# Fitting a nanobody to a lipocalin-like protein

Our target is a lipocalin-like domain-containing protein from an unclassified Limnohabitans.

Target: MKPLIKPFGRRPAMLLLSLALTGCNLALSPPDCPPGQLLGADKLLGHWTVQLAGAAQPWALSLSPHPEHQGSLRGELRQGDQRYPVVADLEGREFTMEESHDGQRIAATWLGTAVHGHCGRWVQGERVVTNQAAEGFSMRRAP

Starting nanobody, numbered sequentially: EVQLVESGGGVVQPGGSLRLSCVASRISISLMAMAWYRQTPGNQRDWLATIRATGKKFYADSVKGRFTVSRDNAKNTVYLQMNSLRPEDTALYYCRDIFLTYWGQGTLVTVSS

A model of the two together, with the target as the first chain:
Amino acid sequence: MKPLIKPFGRRPAMLLLSLALTGCNLALSPPDCPPGQLLGADKLLGHWTVQLAGAAQPWALSLSPHPEHQGSLRGELRQGDQRYPVVADLEGREFTMEESHDGQRIAATWLGTAVHGHCGRWVQGERVVTNQAAEGFSMRRAP
Amino acid sequence: EVQLVESGGGVVQPGGSLRLSCVASRISISLMAMAWYRQTPGNQRDWLATIRATGKKFYADSVKGRFTVSRDNAKNTVYLQMNSLRPEDTALYYCRDIFLTYWGQGTLVTVSS
Repeated sequence: MKPLIKPFGRRPAMLLLSLALTGCNLALSPPDCPPGQLLGADKLLGHWTVQLAGAAQPWALSLSPHPEHQGSLRGELRQGDQRYPVVADLEGREFTMEESHDGQRIAATWLGTAVHGHCGRWVQGERVVTNQAAEGFSMRRAP
Repeated sequence: EVQLVESGGGVVQPGGSLRLSCVASRISISLMAMAWYRQTPGNQRDWLATIRATGKKFYADSVKGRFTVSRDNAKNTVYLQMNSLRPEDTALYYCRDIFLTYWGQGTLVTVSS
């Protein structure tokens, strides 16, 4: 019976691991990612890899400050060799982006959420082509 | 060819209100996101407000709380409701698409003290 207590003695290490997953792992979260913090649009600046549910290859997204609209972003969505202008915003965790193919009309609207606990480095939601069914997307920071 | 026509400008006393209209032709505004700008003589155009196709709205700090942008897709029109007007709001007001492709003609607002 006492040798079985030694395997159950390893249960305190497993309990500490479980406590570590609830406390220590959360306590070791990146310093710039407090739980429930609202994110600013500046967290979206730079380059992203975009995966659409129906696409075989990822798309690319580049975002920079909008030259005229304070607090908004402007950028380019790239599908292979095709380049589409976009305007995007992040308010709290709510991501919105409009995509144009002719530089005037909205061809698609992206509605998503910054995934909790990832400091705005992971956004997921739906891309809605005008008058068509929605398609799921996930986007993550590119190097 | 797409055309944007601003209207509703005029002379108003300080503290007064005006509602500007921007009517689009040859395109549905449901396919557009629209912004309002103003310009005083000798200065660059200043961005004031944006309304996205989703209905989401954004404002410059100088007008937040006083101006409201809205849209009526049935009338193919975007509005700028301007409240608590000040002499420094005197300007030529324009509407424009957010992709910076089209300018309207402008409508003059004068706030005379």

All structures and binding outcomes here are computer predictions, not measurements.

## CDR1, CDR2 and the Ile106 region

We begin with Leu31→Ile + Thr50→Leu + Arg96→Lys. The binder's Leu31 shares a backbone hydrogen bond with target Ile106 and rests against Thr130, while Thr50 and Arg96 graze target His69 and Glu68, respectively. The predicted outcome for binding is a decline, so the starting design remains our reference. No reliable pose emerges to tell us which mutation is responsible.

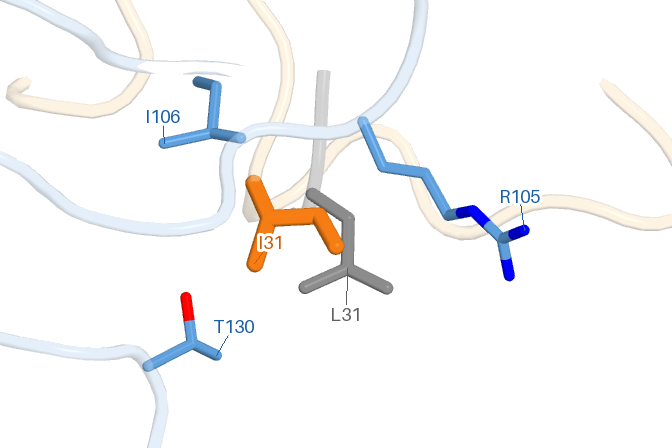
Leu31→Ile overlaid on the earlier pose, with the old side chain gray, the new one orange, and target Arg105, Ile106 and Thr130 blue. In every panel, a dashed line is a polar contact in that particular model; the text follows the consensus of the predictions, so the two can differ.

Now take Ala53→Lys + Thr54→Ile in CDR2. The alanine only brushes target Glu98 and Ile106, and the threonine target Thr109 and Leu111. Against the reference, this pair raises predicted affinity, and we keep both. Lys53 lies against target Ile106 and hydrogen-bonds to Thr130, while Ile54 settles onto target Thr109 and Leu111. Longer side chains seem to close a gap, though we cannot divide the credit.

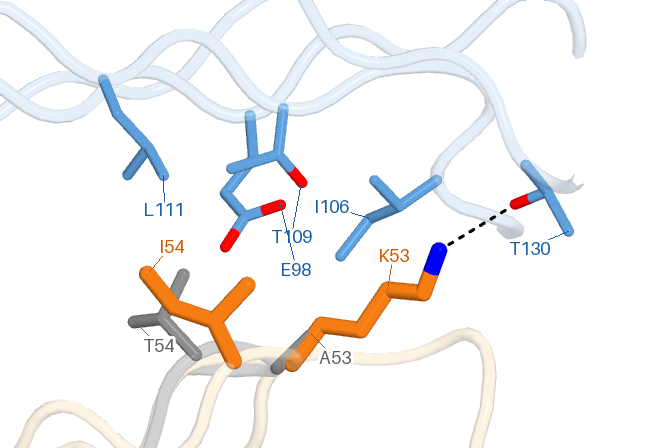
Ala53→Lys + Thr54→Ile beside target Ile106, Thr109, Leu111 and Thr130.

What about Arg52→Asp? This arginine forms a salt bridge with target Asp89 and leans on Glu98. The variant is expected to be far less able to bind. It has no dependable pose, plausibly because an acid now faces two acids.

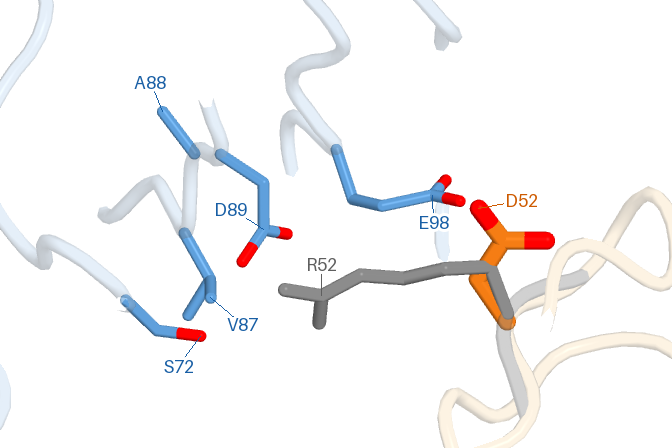
Arg52→Asp overlaid on the earlier pose, near target Asp89 and Glu98.

Leu31→Tyr + Lys53→Tyr replaces a leucine touching target Arg105 and Ile106, and the lysine that reaches target Thr130. This variant is predicted to bind worse. Both tyrosines still meet target Ile106, but position 53 loses its hydrogen bond to target Thr130, which may contribute.

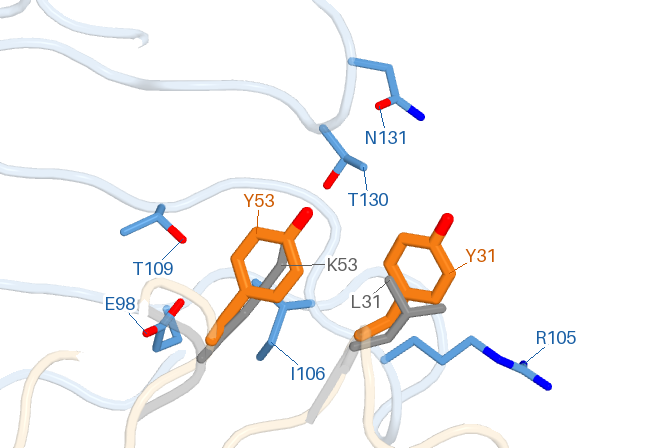
Leu31→Tyr + Lys53→Tyr among target Glu98, Arg105, Ile106 and Thr130.

Next comes Ala33→Gly + Arg52→Ser + Ile54→Thr. Ala33 skims target Ile106, Arg52 pairs with target Asp89, and Ile54 covers target Thr109 and Leu111. The prediction is a steep decline in binding, with no convincing pose. Giving up a salt bridge and hydrophobic contact together may be too costly.

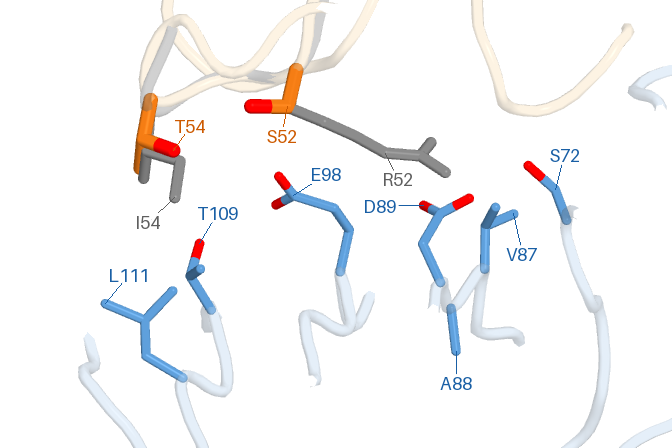
Arg52→Ser + Ile54→Thr overlaid on the earlier pose, with target Asp89, Glu98, Thr109 and Leu111.

## The three CDRs around Val87 and Glu98

In CDR3, Ile98→Tyr changes a residue that touches target His69, Val87 and Glu98, with a backbone hydrogen bond to His66. Predicted affinity stays about at baseline, and the reference keeps isoleucine. The ring rests on target His66, His69 and Val87 but leaves Glu98, apparently an even trade.

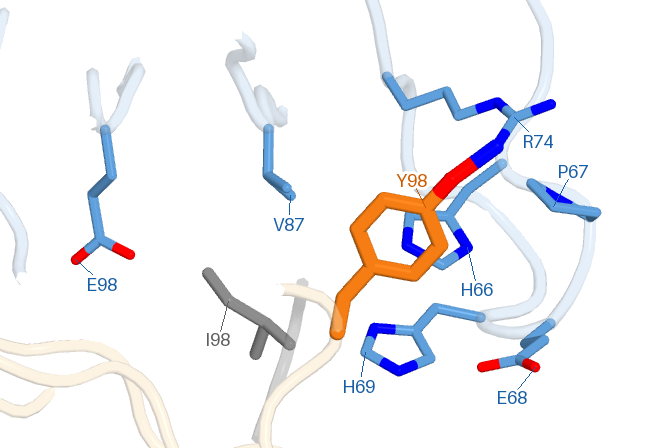
Ile98→Tyr with target His66, His69, Val87 and Glu98.

Back in CDR1, consider Met32→Leu, where methionine hardly reaches target Gln104 and Ile106. The binder is predicted to be better able to bind, so this becomes the reference. Leu32 sits against target Arg105, suggesting that the branched side chain fits this loop more snugly.

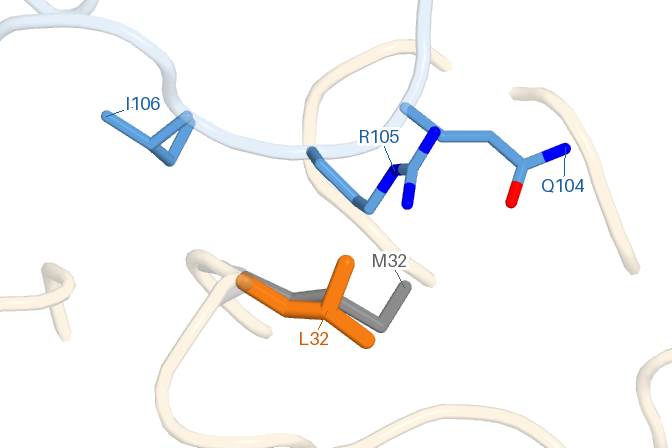
Met32→Leu beside target Gln104, Arg105 and Ile106.

Arg52→Ile + Arg96→Tyr + Ile98→Glu involves two arginines, paired with target Asp89 and Glu68, and the isoleucine over target Val87. This variant is modelled to bind far worse, and its placement is uncertain. Removing two positive charges and adding a negative one probably suits this acidic surface poorly.

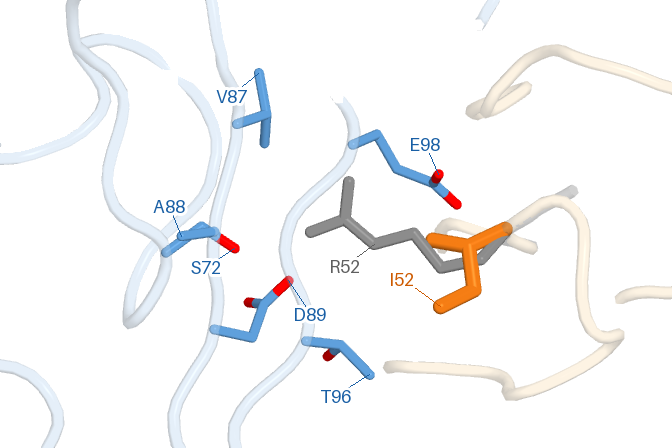
Arg52→Ile overlaid on the earlier pose, near target Asp89, Thr96 and Glu98.

Lys53→Glu alters a residue that contacts target Ile106, hydrogen-bonds to Thr130 and makes a backbone hydrogen bond to Glu98. The computed outcome is a large drop in binding. There is no trustworthy pose, but repulsion from target Glu98 is a reasonable guess.

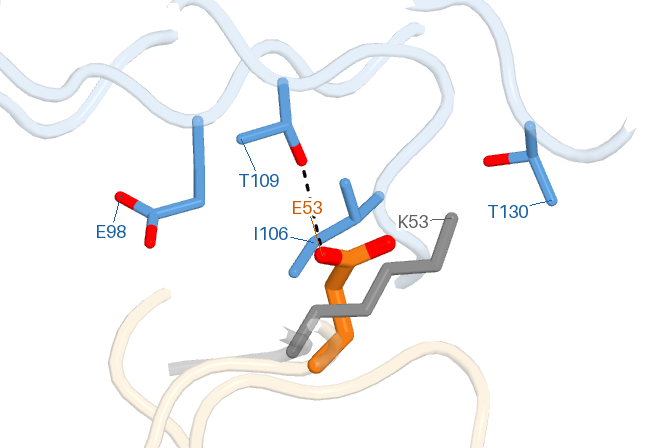
Lys53→Glu with target Glu98, Ile106 and Thr130.

Now Ala35→His + Phe99→Val. The alanine just grazes target His69, while the phenylalanine spans target Pro85, Val86, Val87, Ser100, Gly103 and Ile106. The pair sharply lowers predicted affinity and leaves no clear pose. Valine is probably too small for that patch, although the histidine could also crowd the interface.

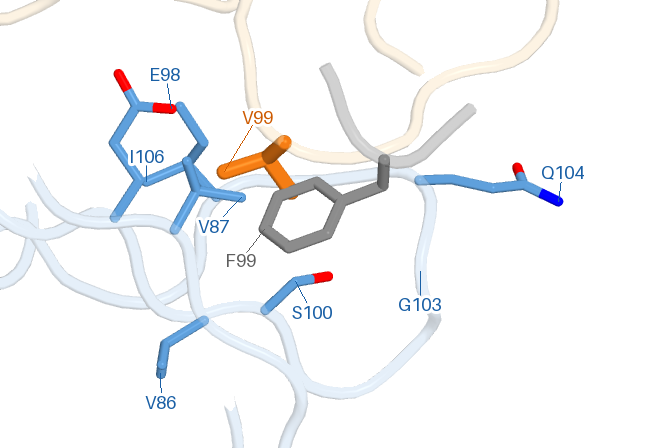
Phe99→Val with target Val86, Val87, Ser100, Gly103 and Ile106.

Ile98→Leu moves a branch in the side chain touching target His69, Val87 and Glu98. The variant is expected to be far less able to bind. Leucine keeps the first two contacts and gains a backbone hydrogen bond to target His66, but lets go of Glu98, and binder Leu32 slips off target Arg105. These modest shifts don't really explain so large a drop.

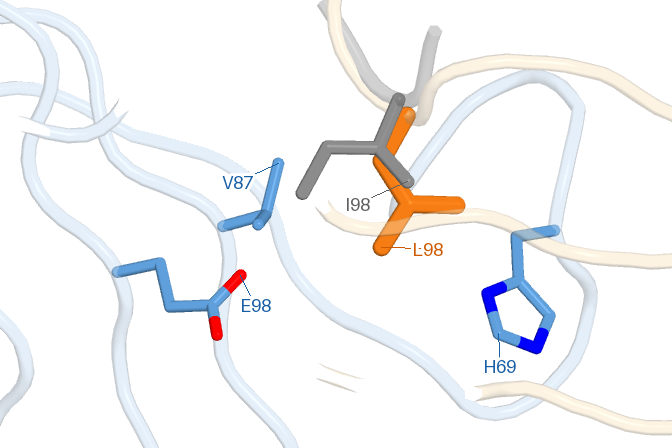
Ile98→Leu beside target His69, Val87 and Glu98.

## CDR2 and the acidic strands

With Phe58→Lys, we replace a ring that lies against target Asp89. This variant is predicted to bind better, and we carry it forward. Lys58 forms a salt bridge with that aspartate and hydrogen-bonds to the backbone of target Gly71. A complementary charge seems to outweigh the loss of binder Lys53's hydrogen bond to target Thr130.

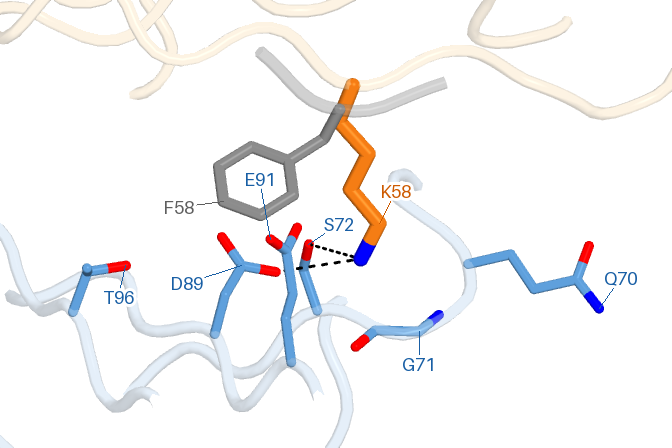
Phe58→Lys near target Gly71, Asp89 and Glu91.

Then we have Arg52→Gly. In this reference, the arginine forms salt bridges with target Asp89 and Glu98 and hydrogen-bonds to Thr96. The predicted outcome is an improvement, and glycine stays. It scarcely touches target Glu98, but binder Ala33 now meets target Glu98 and Ile106, and Lys53 regains its bond to target Thr130. Why does this differ from the earlier replacements? Perhaps Lys58 now satisfies the target's Asp89, so removing bulk lets the neighbors settle closer. We never see glycine without Lys58, so that remains an inference.

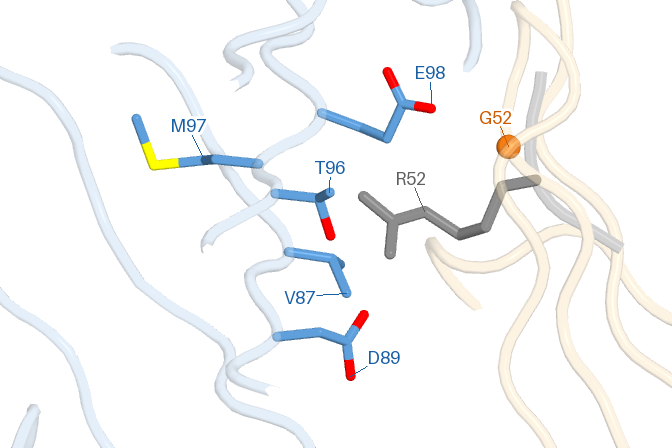
Arg52→Gly with target Asp89, Thr96 and Glu98.

## Glu98 and the neighboring target loops

Consider Leu31→Thr + Ala33→Val + Tyr102→Phe. Leu31 holds target Arg105 and Ile106, Ala33 touches target Glu98 and Ile106, and Tyr102 hydrogen-bonds to target Gln104. Relative to the reference, modelled affinity falls steeply. Thr31 loses the backbone pairing and only skims target Glu98, Thr109 and Leu111. Val33 makes a backbone hydrogen bond to target Glu98, and Phe102 finds no lasting partner. CDR1 appears displaced, though no single mutation can be blamed.

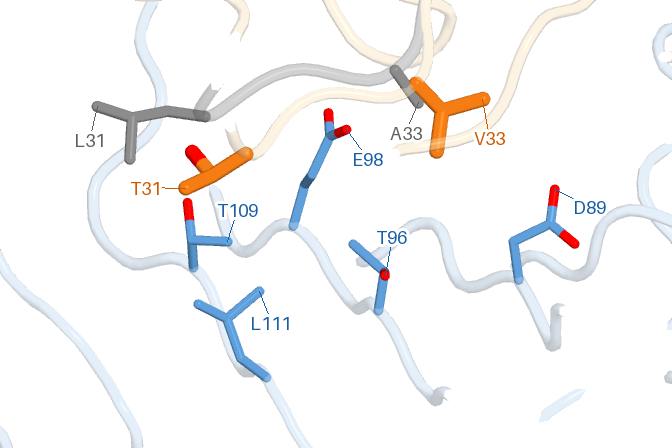
Leu31→Thr + Ala33→Val, with the old binder overlaid on the new pose, near target Glu98, Thr109 and Leu111.

Gly52→Asp adds a side chain where glycine lightly brushes target Glu98. The mutation is expected to leave the nanobody far less able to bind. The aspartate presses against that glutamate, so like charges probably repel, and binder Ala33 loses contact with target Ile106.

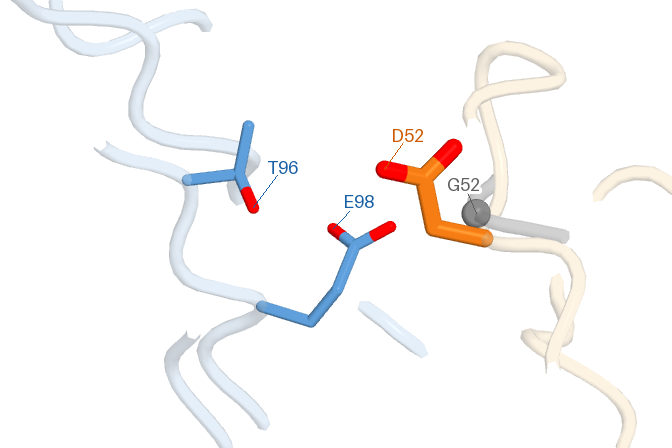
Gly52→Asp beside target Thr96 and Glu98.

Ile98→Leu + Leu100→Ser + Tyr102→Phe lies entirely in CDR3. Ile98 contacts target His66, His69, Val87 and Glu98, Leu100 rests on target His66 and Glu68, and Tyr102 bonds to target Gln104. The variant is modelled to bind better, and all three mutations stay. Leu98 touches target Val87 and Glu98, binder Ser100 grazes target Gly103, and Phe102 has no stable contact. Meanwhile, binder Val2 and Leu32 take up target Gln104. Two of these mutations also appear in much poorer variants, so context seems to matter, but the contacts don't clearly explain the gain.

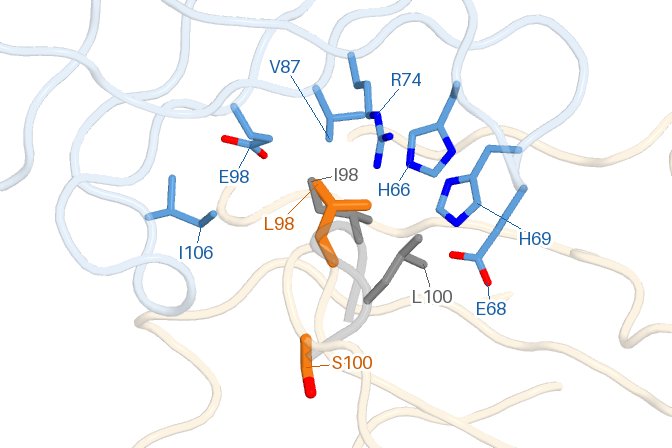
Ile98→Leu + Leu100→Ser among target His66, Glu68, Val87 and Glu98.

## What this target wants

That variant is our best overall, predicted to bind far better than the start. It carries Met32→Leu + Arg52→Gly + Ala53→Lys + Thr54→Ile + Phe58→Lys + Ile98→Leu + Leu100→Ser + Tyr102→Phe.

Final design: EVQLVESGGGVVQPGGSLRLSCVASRISISLLAMAWYRQTPGNQRDWLATIGKIGKKKYADSVKGRFTVSRDNAKNTVYLQMNSLRPEDTALYYCRDLFSTFWGQGTLVTVSS

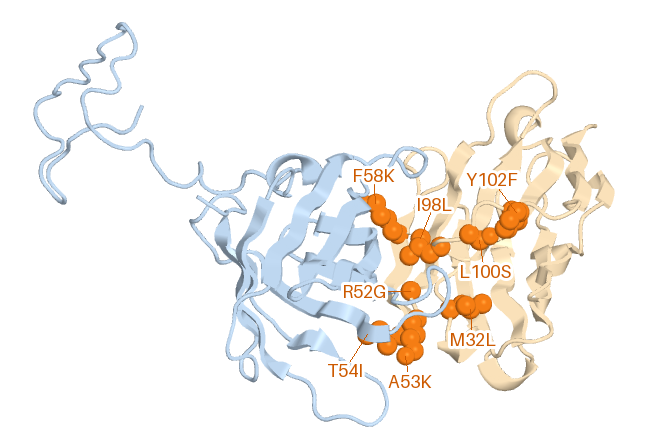
The final complex, with the target pale blue, the binder pale orange, and side chains that differ from the start as orange spheres.

The predictions favor positive charges facing the target's acids: binder Lys58 with target Asp89, Lys56 with Glu94, and Arg96 with Glu68. They also favor Lys53 and Ile54 together, the first reaching target Ile106 and Thr130, the second covering Thr109 and Leu111.

Hydrophobic contacts supply much of the rest. The favored binder spreads aromatic Phe99 across the target's Val87 patch, sets Tyr37 and Trp47 against target His69, and lays Leu31 and Leu32 along target Arg105 while preserving the backbone bond to Ile106.

With Lys58 present, the predictions favor glycine at binder position 52, with a small alanine retained at 33. They argue against acids at 52 or 53, and suggest caution about shrinking Phe99 or replacing Leu31. At position 98, even isoleucine versus leucine has to be judged alongside the rest of the binder.